# Substitutions in a minibinder against a Hahellaceae DUF1499 domain-containing protein

The target was a DUF1499 domain-containing protein from Hahellaceae.

Target sequence: MALGNARRIGNKVGAVASGLGLAAILGGCSGTPPTDLGVDGDRLKPCPDKPNCVNSFAAADDTDHHIAPLAVKQPQEDWQALQALVDKTDNATIVSQNDGYMRVEYKSSLFGFVDDVEFLLVPDAQQIHVRSASRMGYSDLGVNRERIDEIRAALGNYSVSPD

Starting binder sequence: DKDKKDKDKDKLREIIREAFDRTMEEVKELMKDEGNPKFRKRMMKIFEAAQEAIEEEDEFGSAGDFYQALRKIDLEFEKVLKERDKEKKKQ

All structures and all effects of sequence changes described here were computed predictions, not measurements.

## The middle and end of binder helix 3

Should the binder carry Leu70 to Met, its affinity for the target was predicted to hold steady. Leu70, in helix 3, lay against the target's Phe111 and Phe113, and methionine reached the same rings, suggesting that either flexible hydrophobic side chain could fill this space. The binder shifted, gaining hydrogen bonds from its Thr23 and Tyr67 to the target backbone while its Ala19 and Leu75 lost packing contacts. The starting sequence remained the working design.

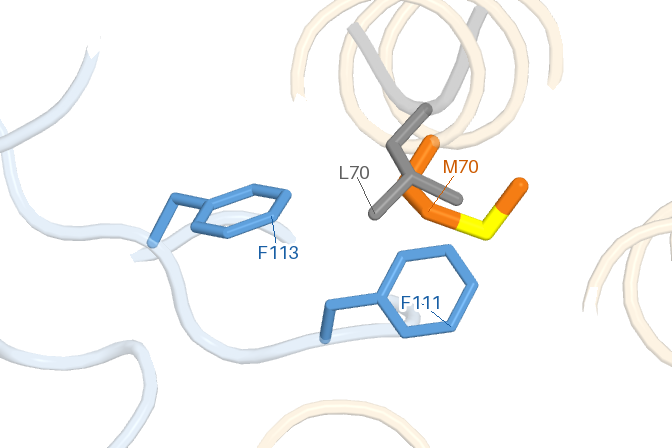
Leu70 to Met beside target Phe111 and Phe113, with the old binder laid onto the new pose, the old side chain in gray, the new one in orange and target residues in blue. Dashes in these pictures mark polar contacts in a single prediction; the text counts only contacts that most of the models share.

In the Lys88 to Tyr variant, the modelled bond with the target was about as strong as in the working design. Lys88, near the end of helix 3, had no stable partner, whereas tyrosine rested on Leu3 and Ala6 at the target's N-terminus. Binder helix 1 also picked up contacts with the target's Val13, Val16 and Leu22. This extra hydrophobic packing brought no evident benefit, and the substitution was not kept.

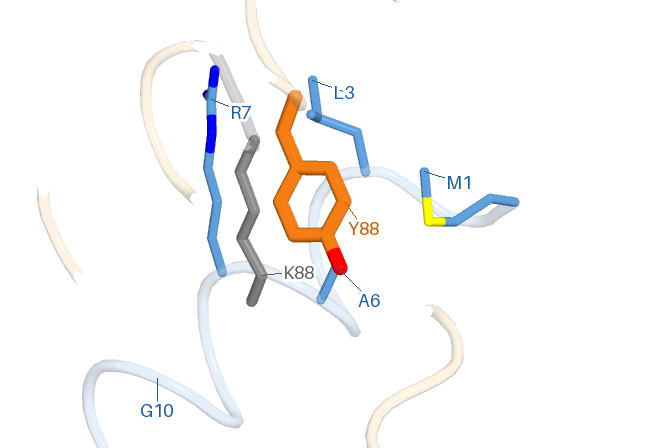
Lys88 to Tyr, shown with target Met1, Leu3, Ala6, Arg7 and Gly10.

In this binder, Asp74 to Asn reduced predicted binding. Asp74, in the middle of helix 3, hydrogen-bonded to the target's Ser108 and to the backbone of the adjoining loop at Ser109, Leu110 and Phe111. Asparagine preserved much of this arrangement but lost the bond to Ser109 and the packing against Ser108. A carboxylate accepts hydrogen bonds through both oxygens, so it probably suited the loop's backbone NH groups better than a neutral amide of similar size. Asp74 was retained.

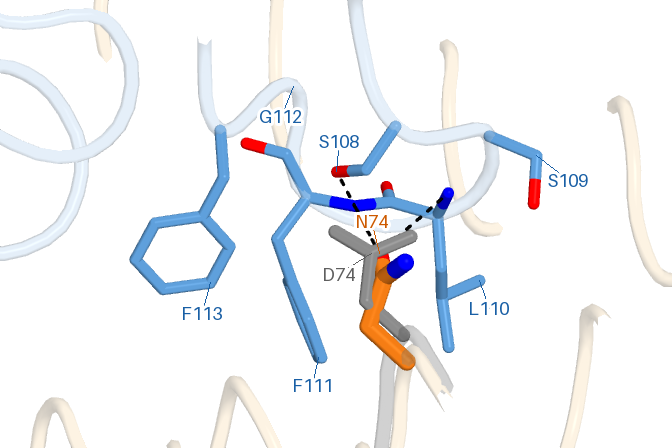
Asp74 to Asn against target Ser108 through Phe113, with the old binder laid onto the new pose.

All told, the variant combining Ile73 to Val and Lys82 to Asn was expected to bind the target more weakly. Both positions lay in helix 3. Valine still touched the target's Phe111, though with a smaller hydrophobic surface than isoleucine, while asparagine gave up the salt bridge between Lys82 and the target's Glu150. Either change could have been responsible, and neither was carried forward.

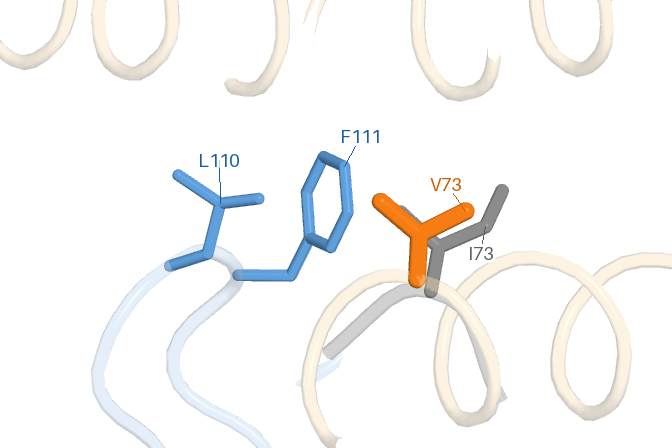
Ile73 to Val beside target Leu110 and Phe111, with the old binder laid onto the new pose.

Judged against the working design, the Asp85 to Glu variant's computed hold on the target was neither firmer nor looser. Neither residue made a lasting target contact from this position late in helix 3. Lengthening the side chain while keeping its charge apparently mattered little there, and the working design was unchanged.

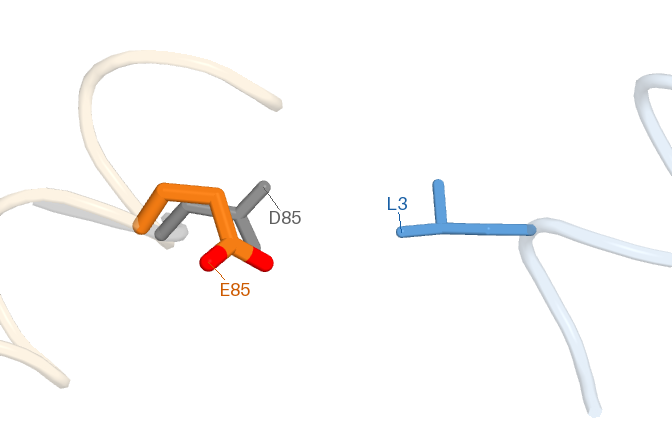
Asp85 to Glu near target Leu3, with the old binder laid onto the new pose.

## Binder helices 1 and 3 around target Gly28, Phe111 and Glu150

Versus the working design, the pairing of Ala19 to Thr and Arg22 to Phe was predicted to bind about equally well. In helix 1, Ala19 had rested on the target's Ile25; threonine instead met Gly28 and hydrogen-bonded to its backbone. Arg22 had only grazed the target's Ile25, and phenylalanine made similarly faint contact with its Leu22. As the binder moved, its Gln68 lost a hydrogen bond to the backbone of target Ser139. Gains and losses may have offset one another, and the pair was set aside.

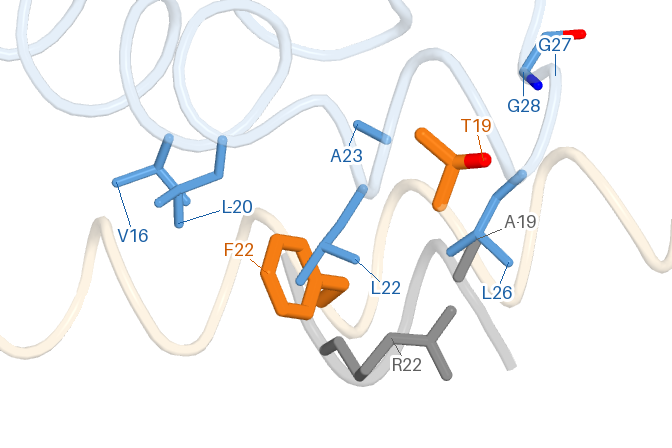
Ala19 to Thr and Arg22 to Phe, shown with target Val16, Leu20, Leu22, Ala23, Leu26, Gly27 and Gly28.

With Asp74 to Lys, the binder's predicted affinity for the target fell sharply. The complex could no longer be modelled with confidence, so no new contacts could be assigned. Lysine is longer than aspartate, carries the opposite charge and cannot accept hydrogen bonds when protonated. As with asparagine, the likely explanation was that the target's Ser108 to Phe111 segment favored a short, negatively charged acceptor. The variant was discarded.

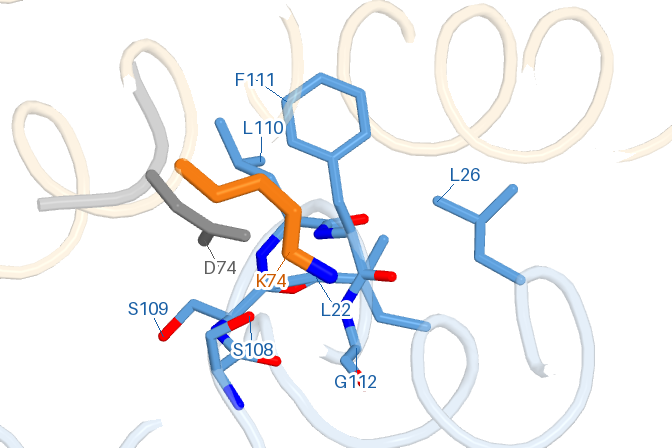
Asp74 to Lys near target Ser108 through Gly112, with the variant laid onto the earlier design's pose.

In the Lys82 to Phe variant, the bond with the target was computed to be about as strong as in the working design. The salt bridge to target Glu150 disappeared, and phenylalanine found no consistent partner. The bridge therefore seemed dispensable. This pointed toward Ile73 to Val as the costlier half of the earlier pair, although valine was never tested alone and asparagine at position 82 need not behave like phenylalanine. Lys82 stayed.

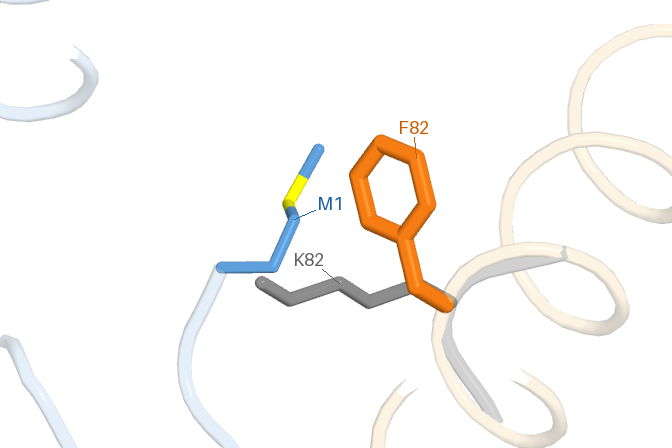
Lys82 to Phe near target Met1, with the old binder laid onto the new pose.

Ala19 to Val did not appreciably alter this binder's modelled binding. Alanine's contact with target Ile25 gave way to glancing contacts between valine and target Gly28 and Phe111. Together with the threonine-containing variant, this suggested that the site could accommodate a small branched side chain without profiting from it. Alanine was kept.

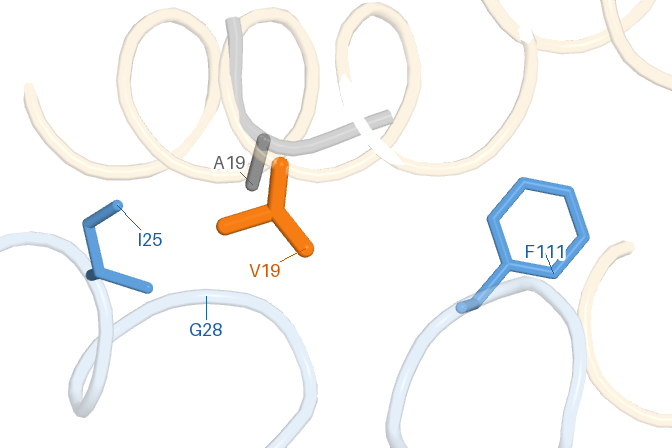
Ala19 to Val among target Ile25, Gly28 and Phe111, with the old binder laid onto the new pose.

Overall, the variant carrying Ile73 to Phe and Asp74 to Tyr was predicted to bind far more weakly. The original residues had packed against target Phe111 and, in the case of Asp74, hydrogen-bonded to the loop containing it. With aromatic rings at both positions, no reliable placement of the binder emerged. Loss of the carboxylate was a plausible cause, given the other Asp74 variants, but crowding by Phe73 could not be excluded. Neither substitution was adopted.

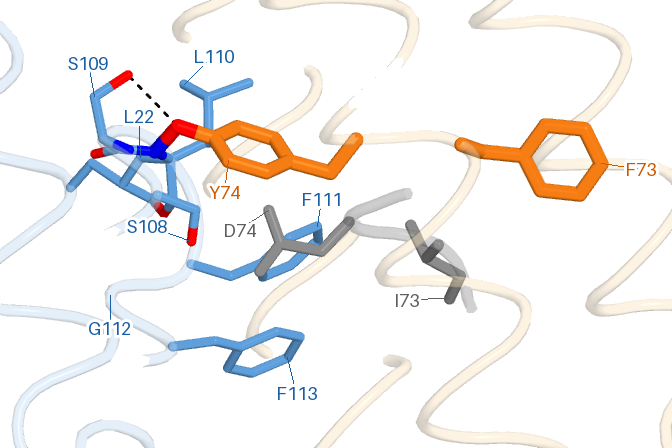
Ile73 to Phe and Asp74 to Tyr, shown with target Leu22 and Ser108 through Phe113.

## The first turns of binder helix 3 and the neighboring face of helix 1

Judged against the working design, the Gly64 to Glu variant's predicted hold on the target was firmer. Gly64, near the start of helix 3, had made no persistent contact. Glutamate reached a second target loop, hydrogen-bonding to the backbone of Tyr138 and Ser139 and lying against Tyr138. As at Asp74, a carboxylate appeared well matched to exposed loop backbone, and replacing glycine may also have steadied the helix. In the adjusted pose, binder Thr23 and Tyr67 bonded to the backbone of target Leu110 and Met136, respectively, and binder Val27 met Leu110. Binder Gln68 lost its bond to Ser139, and Ala19 its contact with Ile25. This variant became the working design.

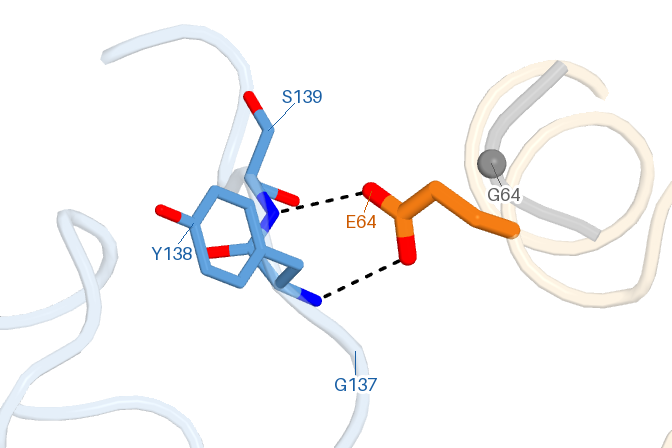
Gly64 to Glu beside target Gly137, Tyr138 and Ser139, with the old binder laid onto the new pose.

Versus this new working design, Glu26 to Asp combined with Leu70 to Met was expected to bind better. Glu26, in helix 1, had only brushed the target's Lys12, and aspartate had no regular partner. Met70 occupied leucine's place against target Phe111 and Phe113. A shift of the binder brought its Ala19 onto Phe111 and its Phe20 onto Leu110, while its Gln68 left target Leu141. Closer packing of helix 1 may have underlain the gain. Because Leu70 to Met alone had made little difference in the starting sequence, and Asp26 was never tested alone, neither could be credited individually. Both joined Glu64 in the working design.

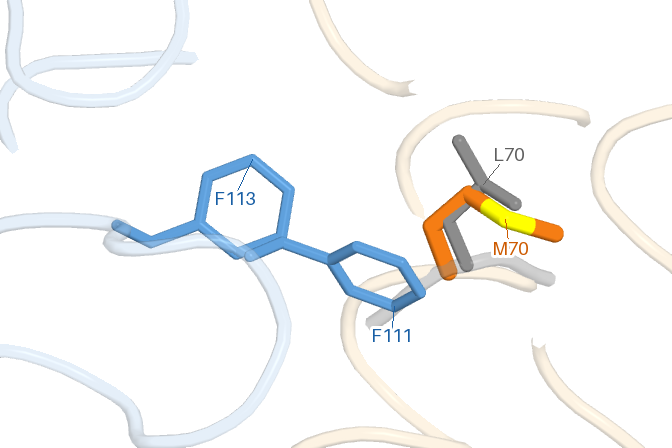
Leu70 to Met against target Phe111 and Phe113.

## Binder helix 1 and the region facing target Leu110 and Met136

With Phe20 to Ala, the binder's computed affinity for the target fell. Phe20, in helix 1, had covered target Leu110 and Phe111, whereas alanine reached only Phe111. Binder Ile16, Ala19 and Ile54 also lost their contacts with Phe111, and new ones, including those of binder Leu12 and Ile16 with target Met136, did not compensate. The large ring probably held together the hydrophobic pocket around the target loop, and it was retained.

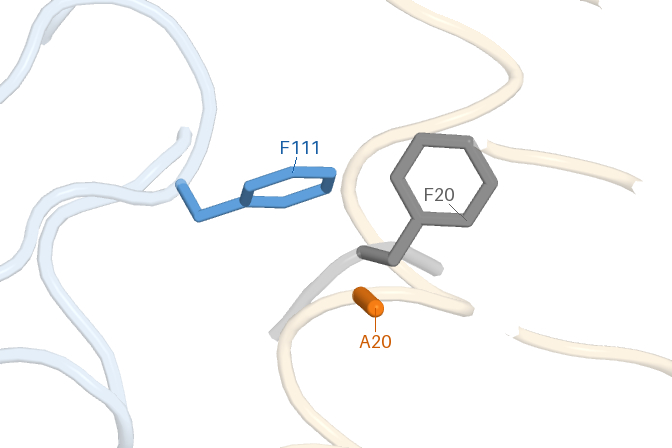
Phe20 to Ala beside target Phe111, with the old binder laid onto the new pose.

In the variant with Met24 to Leu and Tyr67 to His, the predicted bond with the target was weaker than in the working design. Position 24, in helix 1, made no stable target contact with either side chain. Tyr67, in helix 3, had lain against target Phe113, Met136 and Gly137 and hydrogen-bonded to the Met136 backbone. The shorter histidine kept Phe113 and Gly137 but lost Met136 entirely. That loss offered a reasonable explanation, although an indirect effect of Leu24 remained possible. The pair was not kept.

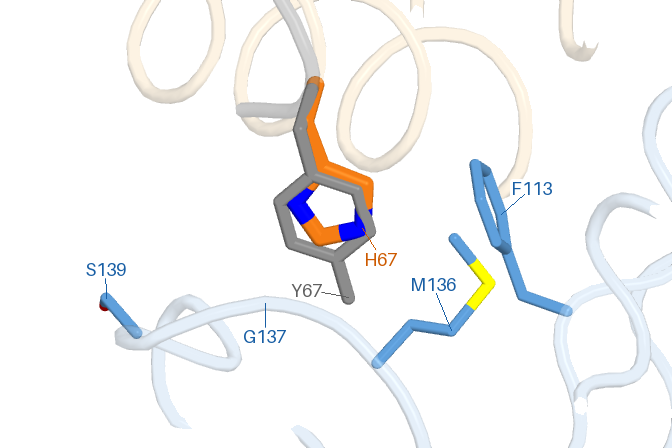
Tyr67 to His among target Phe113, Met136, Gly137 and Ser139.

In this binder, Leu12 to Phe lowered modelled binding. Leu12, in helix 1, had been at the edge of contact with target Met136, and phenylalanine packed against it more fully. However, the binder moved and its Gln68 lost contact with target Ser139. The bulkier ring may have disturbed the fit elsewhere, but the contacts did not clearly account for the decline. Leu12 stayed.

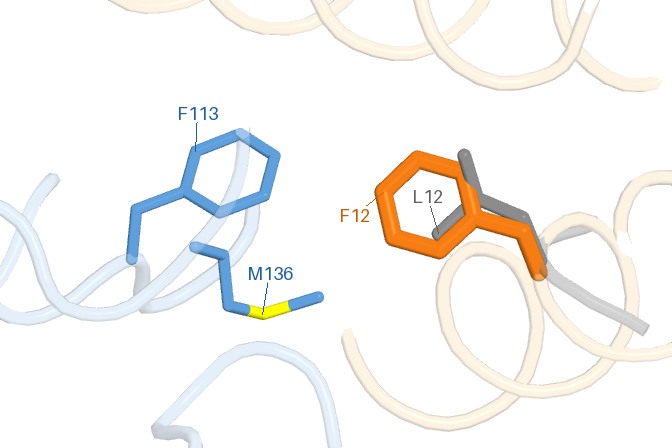
Leu12 to Phe near target Phe113 and Met136.

All told, the variant with Met24 to Leu and Lys28 to Arg was predicted to bind the target more weakly. Neither helix 1 position engaged the target consistently before or after substitution. Elsewhere, binder Thr23 lost its packing on target Leu110, and binder Gln68 exchanged Ser139 for Leu141. The effect was presumably indirect. Leu24 had now appeared in both this and the His67 variant, which cast suspicion on it without isolating it. The working design was left unchanged.

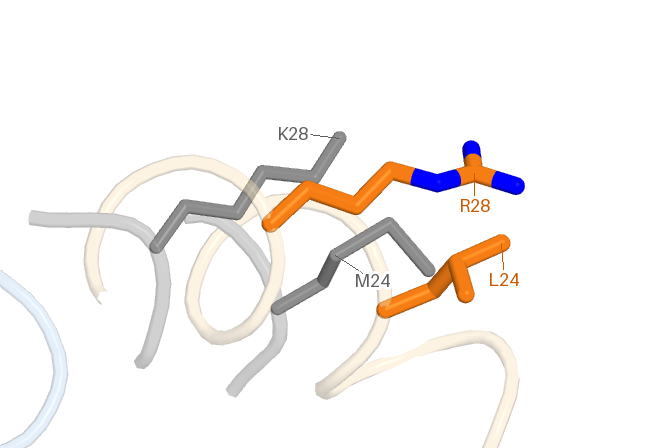
Met24 to Leu and Lys28 to Arg, with no target residue close enough to be drawn.

## The interface as a whole

The best design carried Glu26 to Asp, Gly64 to Glu and Leu70 to Met. It was predicted to bind far better than the starting sequence, and its interface was modelled with confidence.

Final binder sequence: DKDKKDKDKDKLREIIREAFDRTMEDVKELMKDEGNPKFRKRMMKIFEAAQEAIEEEDEFGSAEDFYQAMRKIDLEFEKVLKERDKEKKKQ

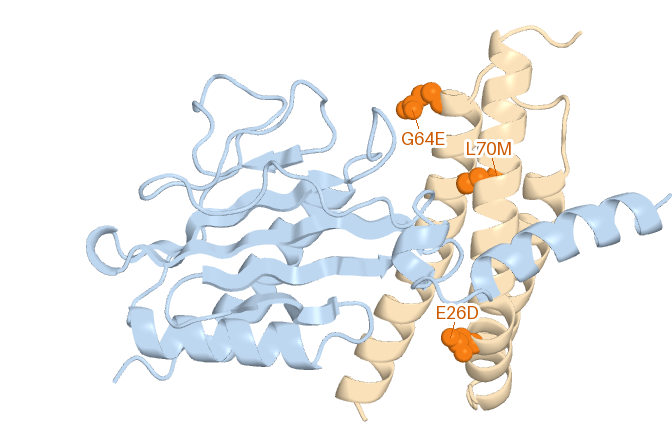
The whole final complex, with the target in pale blue, the binder in pale orange and the side chains that differ from the start as orange spheres.

The predictions favored a binder that presented carboxylates to the backbone of two target loops. Asp74 served the Ser108 to Phe111 segment and appeared especially sensitive: even asparagine was poorer, and lysine, or tyrosine alongside Phe73, was far poorer. Glu64 provided a similar anchor at target Tyr138 and Ser139.

Around these anchors, the predictions favored hydrophobic cover for target Leu110, Phe111 and Phe113. This meant a large side chain such as phenylalanine at binder position 20 and methionine or leucine at 70, with Ile16, Ile54, Ile73 and Phe77 completing the surface. Tyrosine at 67 supplied both packing and a backbone hydrogen bond at target Met136, though its role was not tested alone. Binder Arg71, paired with target Asp115, and Thr23, bonded to the Leu110 backbone, were never varied.

The changes to avoid, according to the predictions, were replacing Asp74, shrinking Phe20 and enlarging Leu12 to phenylalanine. Substitutions at 24, 28, 67 and 73 warranted caution, having appeared only in pairs that fared worse. The Lys82 salt bridge seemed optional, and the changes tried at 19, 22, 85 and 88 brought no predicted advantage.